Interviewer: The target is 4-hydroxybenzoate synthetase from Gammaproteobacteria.

Target sequence: MSINYESLLIADTKGPGLLKNWLEYQDSLTDKLKAITGNAELERLSQNWSIPNWWDKYVLCIPDKSILQREIVMKNQGIIYWYARSVIPQSCYALKPEFFNRLENESIRNLIFDESSVRRLPILCYPVDQLNLEFHWVKKYISAEYSQMWVRFTELVFQEKSSFYLVEILLPELENLL

Starting binder: QSAAYRFLFNLKDYAIRKGDDEIFELYMKLLKKFKSGKLDKIFTEEDLDEVMEILDENDEEKLKEFLKRFV

Co-folded model of the target and the binder:
């Protein structure tokens, strides 16, 4: 097992309530948002090569010294519905740079759902609060006061050889969309 | 907010700014213990006062020794 699943375990919390259907959704969240609200607007917050942070090293257990990381929010009509962070280890990127370079101009949805070279592992869902690092990724960009958010964590296997990762953090505003 | 919660909040901030890999590992073990309810049973206001002084001293080895007592 390549990732540290114990680092994702959180005991003694309420269930996801109204977010359950969004957390369990197996197709594109972007397409679901479009279907419900009419549009989905991607805003890129960052995209750069960096060294792995603590979370990348200990949760993802990646040995690479460099990653391509990307942060976005998905919104419509001024309402932000989720934050997402993707992590592409240099060794995964190197398998086909032109595939991952599409992220300069495309949503990661296209890489995941329109391509046979990517296999999605089962989605892991867990809550985070102010004591979790993931919570503060969101707070860097979004000033709204939340007590808890829910994470969808996805491992994506490229060419059956190497993994990259998508972390989607669902904001409470999404509860308003049935 | 319990003494354990305030401890972890300050420790998280320290770990992000300065923590080495061992500090992060100790933090995650303590967070797991807190979320299970076990840390609140043993961590006191006096323990919080002690660790806040250690954090102010910026003595990482002393901090690691403190954290290991509660893991």
């Amino acid at each position: 097992m390549s990732i540290n699943y114990e680092s994702l375990l959180i005991a003694d919390t309420k269930g996801p309530g109204l977010l359950k259907n969004w957390l369990e959704y197996q197709d594109s969240l972007t397409d679901k948002l479009k279907a419900i609200t009419g549009n989905a607007e991607l805003e890129r917050l960052s995209q750069n090569w960096s060294i792995p942070n603590w979370w990348d090293k200990y949760v993802l257990c990646i040995p690479d010294k460099s990653i391509l990381q990307r942060e976005i929010v998905m919104k419509n009509q001024g309402i932000i519905y989720w934050y997402a962070r993707s992590v592409i280890p240099q060794s995964c990127y190197a398998l086909k740079p032109e595939f991952f370079n599409r992220l300069e101009n495309e949503s990661i949805r296209n890489l995941i759902f329109d391509e046979s070279s990517v296999r999605r592992l089962p989605i892991l869902c867990y809550p985070v609060d102010q004591l979790n690092l993931e919570f503060h990724w969101v707070k860097k960009y979004i000033s709204a006061e939340y007590s808890q958010m829910w994470v969808r964590f996805t491992e994506l296997v490229f060419q059956e050889k190497s993994s990259f990762y998508l972390v989607e953090i669902l904001l409470p505003e999404l509860e308003n969309l049935l | 907010q319990s003494a354990a919660y305030r401890f972890l909040f300050n420790l998280k901030d320290y770990a992000i700014r300065k923590g080495d890999d061992e500090i992060f590992e100790l933090y995650m073990k303590l967070l797991k213990k807190f979320k299970s309810g076990k840390l609140d049973k043993i961590f006191t206001e006096e323990d919080l006062d002690e660790v806040m002084e250690i954090l102010d001293e910026n003595d990482e080895e002393k901090l690691k020794e403190f954290l290991k007592r509660f893991v």

Designer: Every structure and binding outcome here is a prediction from a modeled interface, with nothing measured.

Interviewer: What happens with M28H+F34Y, in the binder's second helix?

Designer: The predicted effect is strongly positive, and this becomes the parent. H28 keeps methionine's contacts with target S7 and W54 and also reaches target L9. Y34 lies against target L131, as phenylalanine does. The histidine ring may fit this partly polar patch well, but the trial cannot divide the credit between the substitutions.

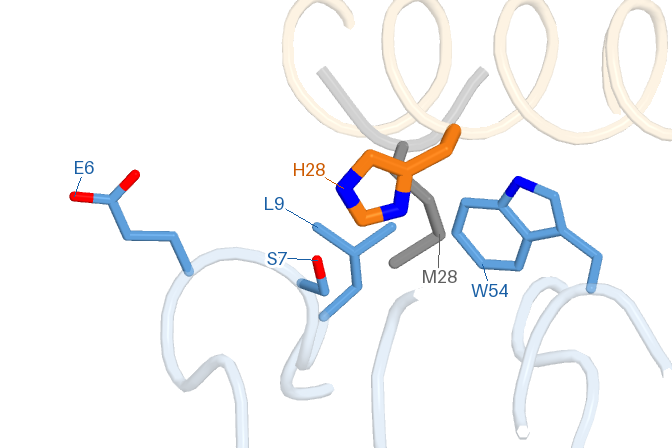
M28H is shown with target E6, S7, L9 and W54, with the old side chain gray, the new one orange and target residues blue. Throughout, dashed lines are the polar contacts of just the one model drawn; some don't hold up in repeat predictions, and the text doesn't count them.

Interviewer: And K35R, further along that helix?

Designer: Its predicted effect is positive, so it is carried forward. Lysine only grazes the target here. Arginine forms a salt bridge with target D129, hydrogen bonds to target N132 and the backbone of I10, and rests against target A11. Its broad, charged tip can donate hydrogen bonds in several directions, which probably suits these neighboring loops.

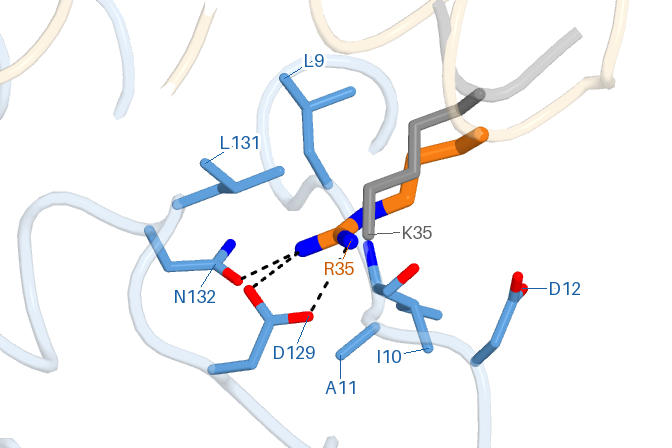
K35R is shown with target I10, A11, D129 and N132.

Interviewer: What about L8I+F9V in the first helix?

Designer: The pair has a large negative predicted effect. I8 still meets target L131, but V9 hardly reaches target Q130, which phenylalanine covers. Binder Y5 and Y34 lose contact with target L131, and binder K12 loses its hydrogen bond to target H136. Branching close to the backbone may disturb how the helix sits.

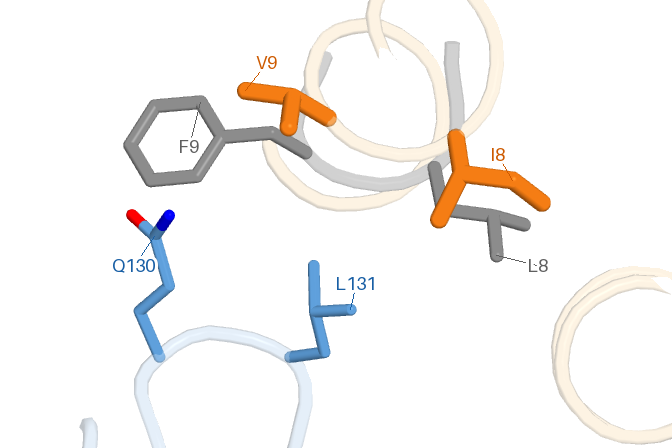
L8I and F9V are shown with target Q130 and L131.

Interviewer: How does Y5S+I16V fare, in the same helix?

Designer: It is strongly negative in the prediction. Y5 lies against target L131, and I16 against target L133 and H136, whereas neither smaller replacement holds a steady contact. Binder L8 also loses target L131. Shrinking these side chains likely leaves hydrophobic surface uncovered, although their separate costs are unknown.

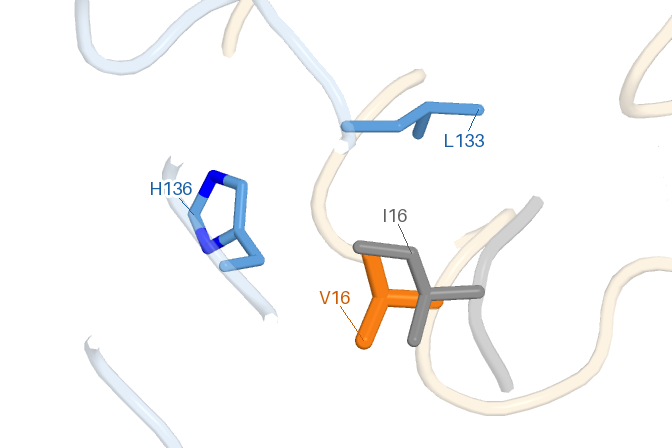
I16V is shown with target L133 and H136.

Interviewer: What does F9L do alone?

Designer: The predicted effect is neutral, and the parent stays. Leucine keeps the contact with target Q130 and adds target L131, which binder K12 now also touches. An aromatic ring therefore seems unnecessary at position 9.

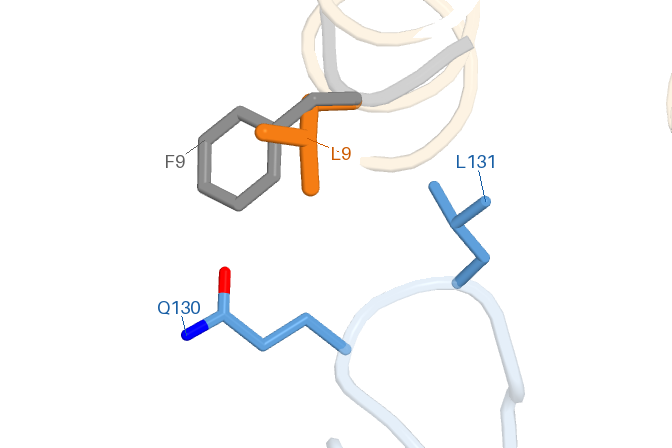
F9L is shown with target Q130 and L131.

Interviewer: And K12I+E25S, with a substitution in each of those helices?

Designer: Together they have a positive predicted effect and give the new parent. I12 trades lysine's hydrogen bond to target H136 for close contact with target N132, while still lying against H136. S25 hydrogen bonds to target W54, which glutamate only brushes, and binder H28 gains a hydrogen bond to the backbone of target S7. Compact side chains may let the surfaces settle together, though either substitution could be responsible.

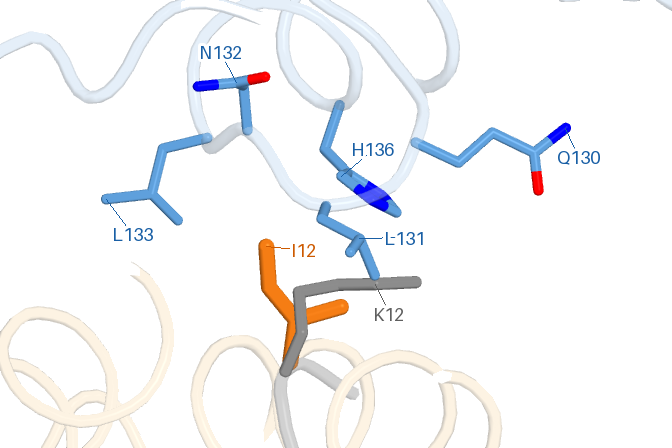
K12I is shown with target N132 and H136.

Interviewer: Where does I12T+H28S lead?

Designer: To a large negative predicted effect. T12 retains target H136 but loses N132. S28 still touches target W54, but gives up target L9 and S7, including the backbone hydrogen bond. Binder I16 also loses target L133. These small polar residues probably fill too little of the interface.

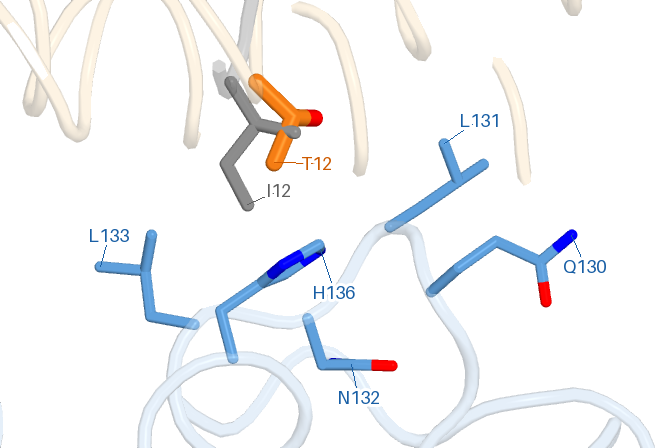
I12T is shown with target N132 and H136.

Interviewer: What about H28M+L31Y in the second helix?

Designer: The prediction is neutral, so neither is kept. M28 touches target L9 and W54 but loses S7. Y31 retains leucine's contacts with target L9 and L131, and adds hydrogen bonds to target N132 and the backbone of I10. Meanwhile binder R35 loses its salt bridge to target D129. Gains and losses may cancel, and histidine is evidently not the only workable residue at 28.

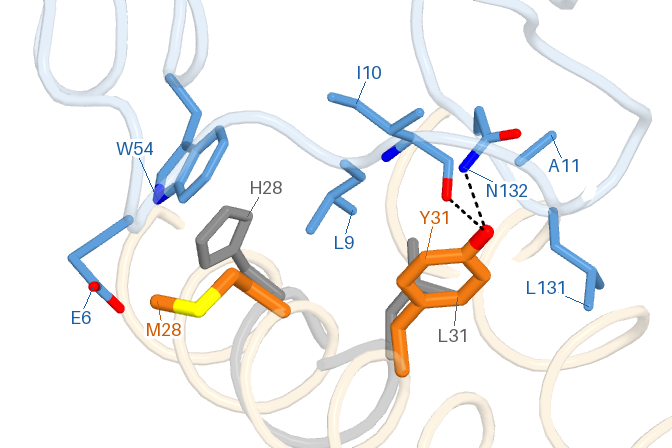
H28M and L31Y are shown with target L9, I10, W54, L131 and N132.

Interviewer: How about L8R+Y27M?

Designer: Here the predicted effect is strongly negative. R8 still touches target L131, but brings a charge beside that hydrophobic side chain. M27, in the second helix, has no hydroxyl to maintain tyrosine's hydrogen bond to the backbone of target L131, and only skims target L133. Either change could plausibly weaken the hold on this loop.

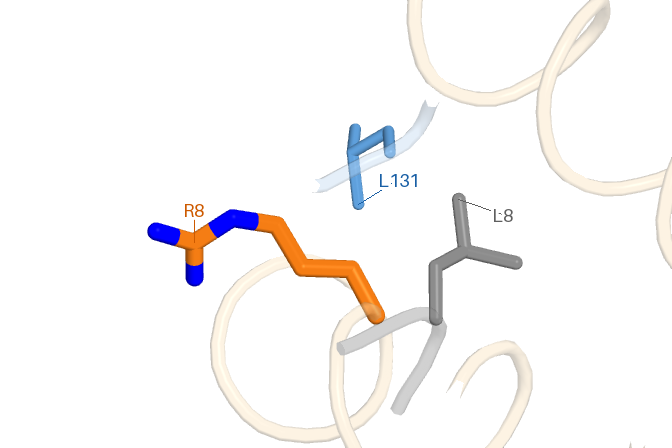
L8R is shown with target L131.

Interviewer: What comes of lengthening the acidic side chains with D13E+D21E?

Designer: The predicted effect is neutral, leaving the parent in place. In the first helix, D13 scarcely meets target H136, while E13 forms a salt bridge with target K139. In the second, E21 keeps the salt bridge to target K57 and exchanges contact with target W54 for Y58. An added ion pair may bring little if water competes for the charges.

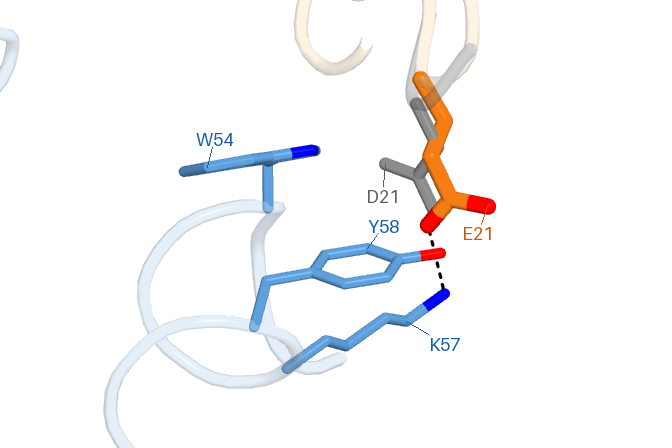
D21E is shown with target W54, K57 and Y58.

Interviewer: And D21Q+F24L, both in the second helix?

Designer: Also neutral in the prediction, and not adopted. Q21 loses the salt bridge to target K57, and L24 loses phenylalanine's contact with target L133, but both still lie against target W54. Neither lost interaction appears essential in this combination.

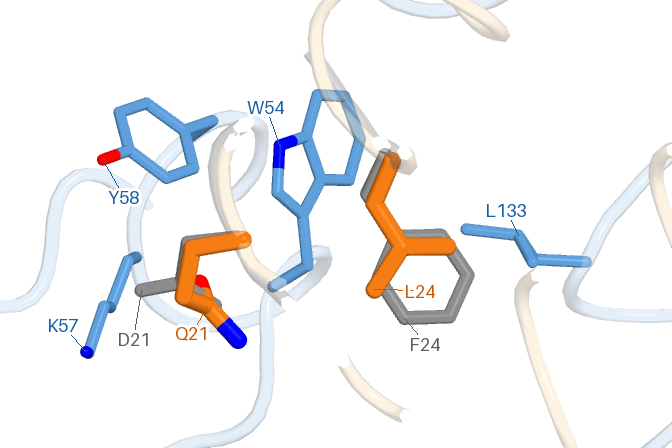
D21Q and F24L are shown with target W54, K57 and L133.

Interviewer: What does L8I+H28F give?

Designer: A negative predicted effect. I8 keeps contact with target L131. F28 retains target S7, L9 and W54 and adds E6, but cannot make histidine's hydrogen bond to the S7 backbone. Binder I12 loses target H136, and binder R35 loses its hydrogen bond to target N132. L8I appears in an earlier unfavorable pair too, making it suspect, but neither trial isolates it.

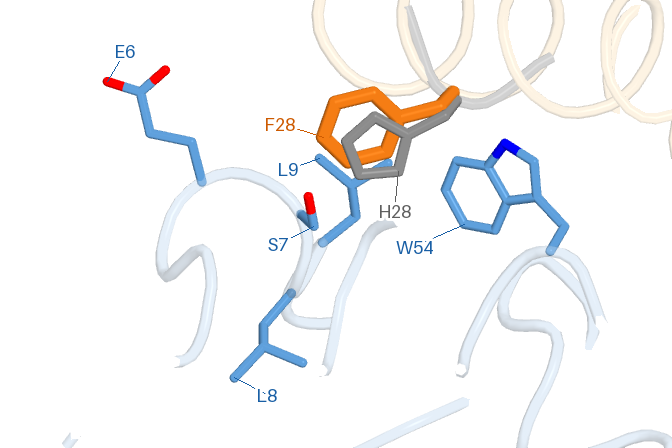
H28F is shown with target E6, S7, L9 and W54.

Interviewer: How does D21Y+F24D turn out?

Designer: Its predicted effect is large and negative. Both new residues touch target W54, but the salt bridge to target K57 and the contact of residue 24 with target L133 disappear, as does binder H28's hydrogen bond. D21Q+F24L tolerates the loss of those K57 and L133 contacts, so likelier causes are a charge against the tryptophan at 24 or too much bulk at 21.

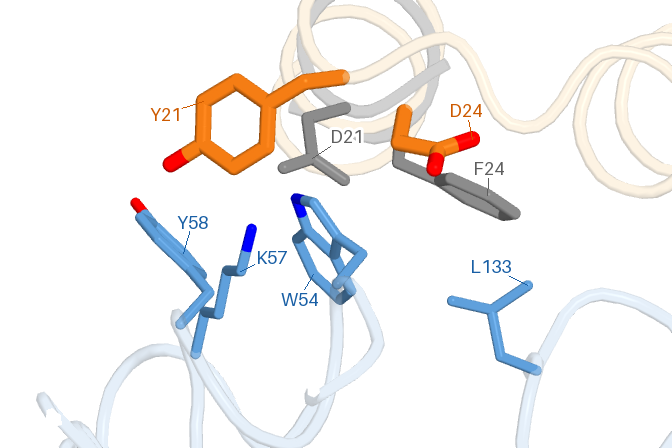
D21Y and F24D are shown with target W54, K57 and L133.

Interviewer: What about L67A in the fifth helix?

Designer: The predicted effect is neutral, and it is not retained. Neither leucine nor alanine has a lasting target contact here. This says little about how the substitution affects the binder's own stability.

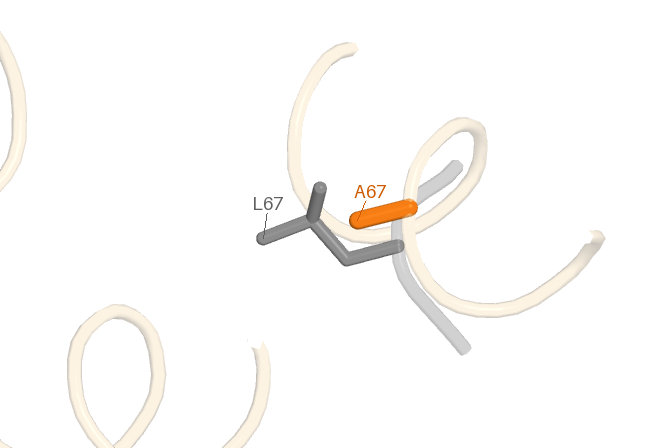
L67A is shown, with no target residue close enough to draw.

Interviewer: And E57S in the fourth helix?

Designer: The prediction is essentially unchanged, as is the parent. Glutamate and serine both lack steady contact with the target, so removing this charge seems to matter little to the interface.

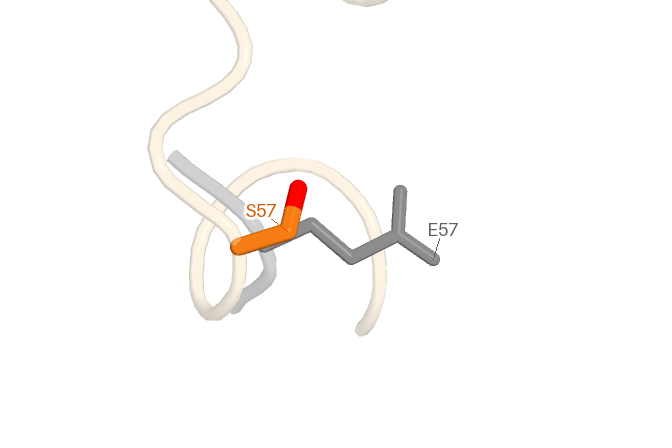
E57S is shown, with no target residue near enough to include.

Interviewer: What happens with L8F+S25V?

Designer: The predicted effect is strongly negative. F8 still meets target L131, but binder Y34 no longer does, and binder R35 loses target A11 and N132. V25 cannot make serine's hydrogen bond and only grazes target W54. Crowding by the ring, loss of the hydroxyl or both could explain it.

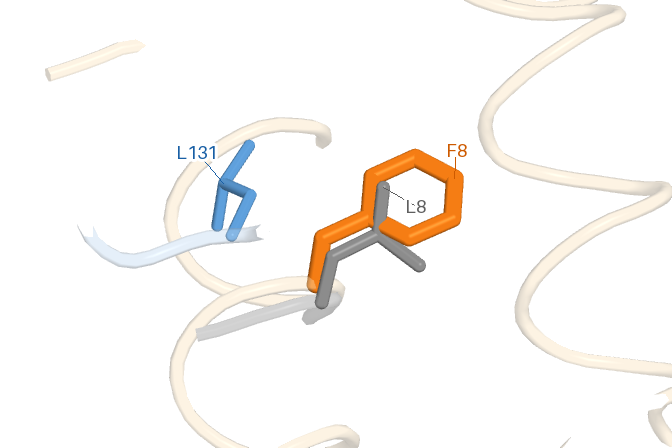
L8F is shown with target L131.

Interviewer: And R35F alone?

Designer: This has a large negative predicted effect. Phenylalanine lies against target L9, I10 and A11, but loses arginine's hydrogen bonds to the L9 and I10 backbone and to target N132, along with the salt bridge to target D129. With the K35R result, this suggests the site needs arginine's arrangement of polar groups, which neither bulk nor charge alone supplies.

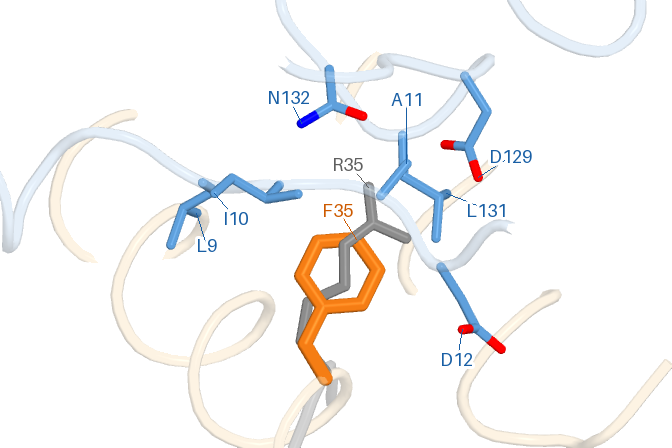
R35F is shown with target L9, I10, A11, D129 and N132.

Interviewer: What about I12Y+S25Y?

Designer: The pair is strongly negative in the prediction. Y12 keeps target H136 and swaps N132 for L133, while binder I16 loses both L133 and H136. Y25 loses the hydrogen bond to target W54 and hardly contacts it. The large rings may displace their neighbors, and a new salt bridge from binder K32 to target E6 does not compensate.

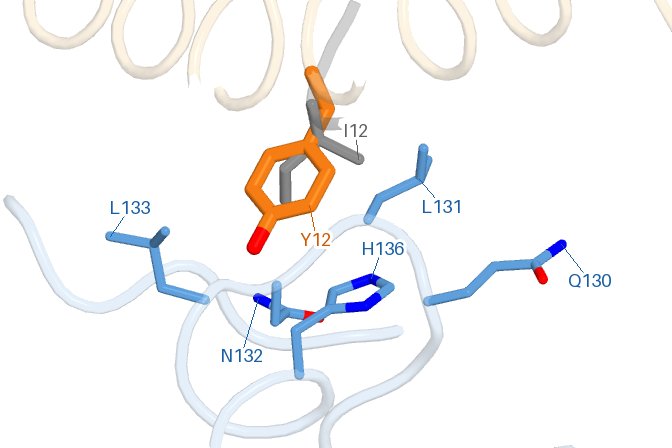
I12Y is shown with target N132, L133 and H136.

Interviewer: Which design is best overall?

Designer: The one carrying M28H+F34Y, K35R and K12I+E25S. Its predicted binding is far better than that of the starting binder, and its modeled interface is confident.

Final binder: QSAAYRFLFNLIDYAIRKGDDEIFSLYHKLLKKYRSGKLDKIFTEEDLDEVMEILDENDEEKLKEFLKRFV

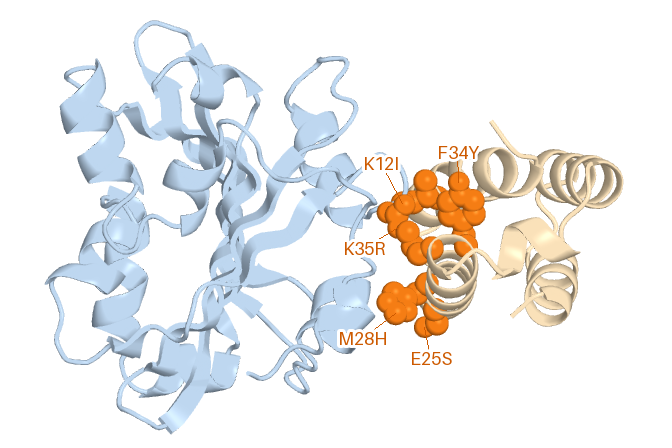
The final complex is shown with the target pale blue, the binder pale orange and the side chains that differ from the start as orange spheres.

Interviewer: What does this target want from a binder?

Designer: The predictions favor hydrophobic cover around target L131 from binder Y5, L8, L31 and Y34, with binder Y27 hydrogen bonding to its backbone. Medium hydrophobic residues, isoleucine here, suit positions 12 and 16 beside target N132, L133 and H136. Around target W54, they favor phenylalanine or leucine at 24, a small hydrogen bonding residue at 25, and histidine at 28, although methionine serves alongside Y31. The clearest single preference is arginine at 35, linking the target's I10 backbone with D129 and N132.

Position 9 accepts phenylalanine or leucine, and 21 accepts aspartate, glutamate or glutamine in the combinations tried. The predictions argue against a hydrophobic ring at 35 and, on evidence from paired substitutions, against replacing L8 or Y27, shrinking 5, 12, 16 or 28, placing large rings at 12 or 25, and putting a charge at 24.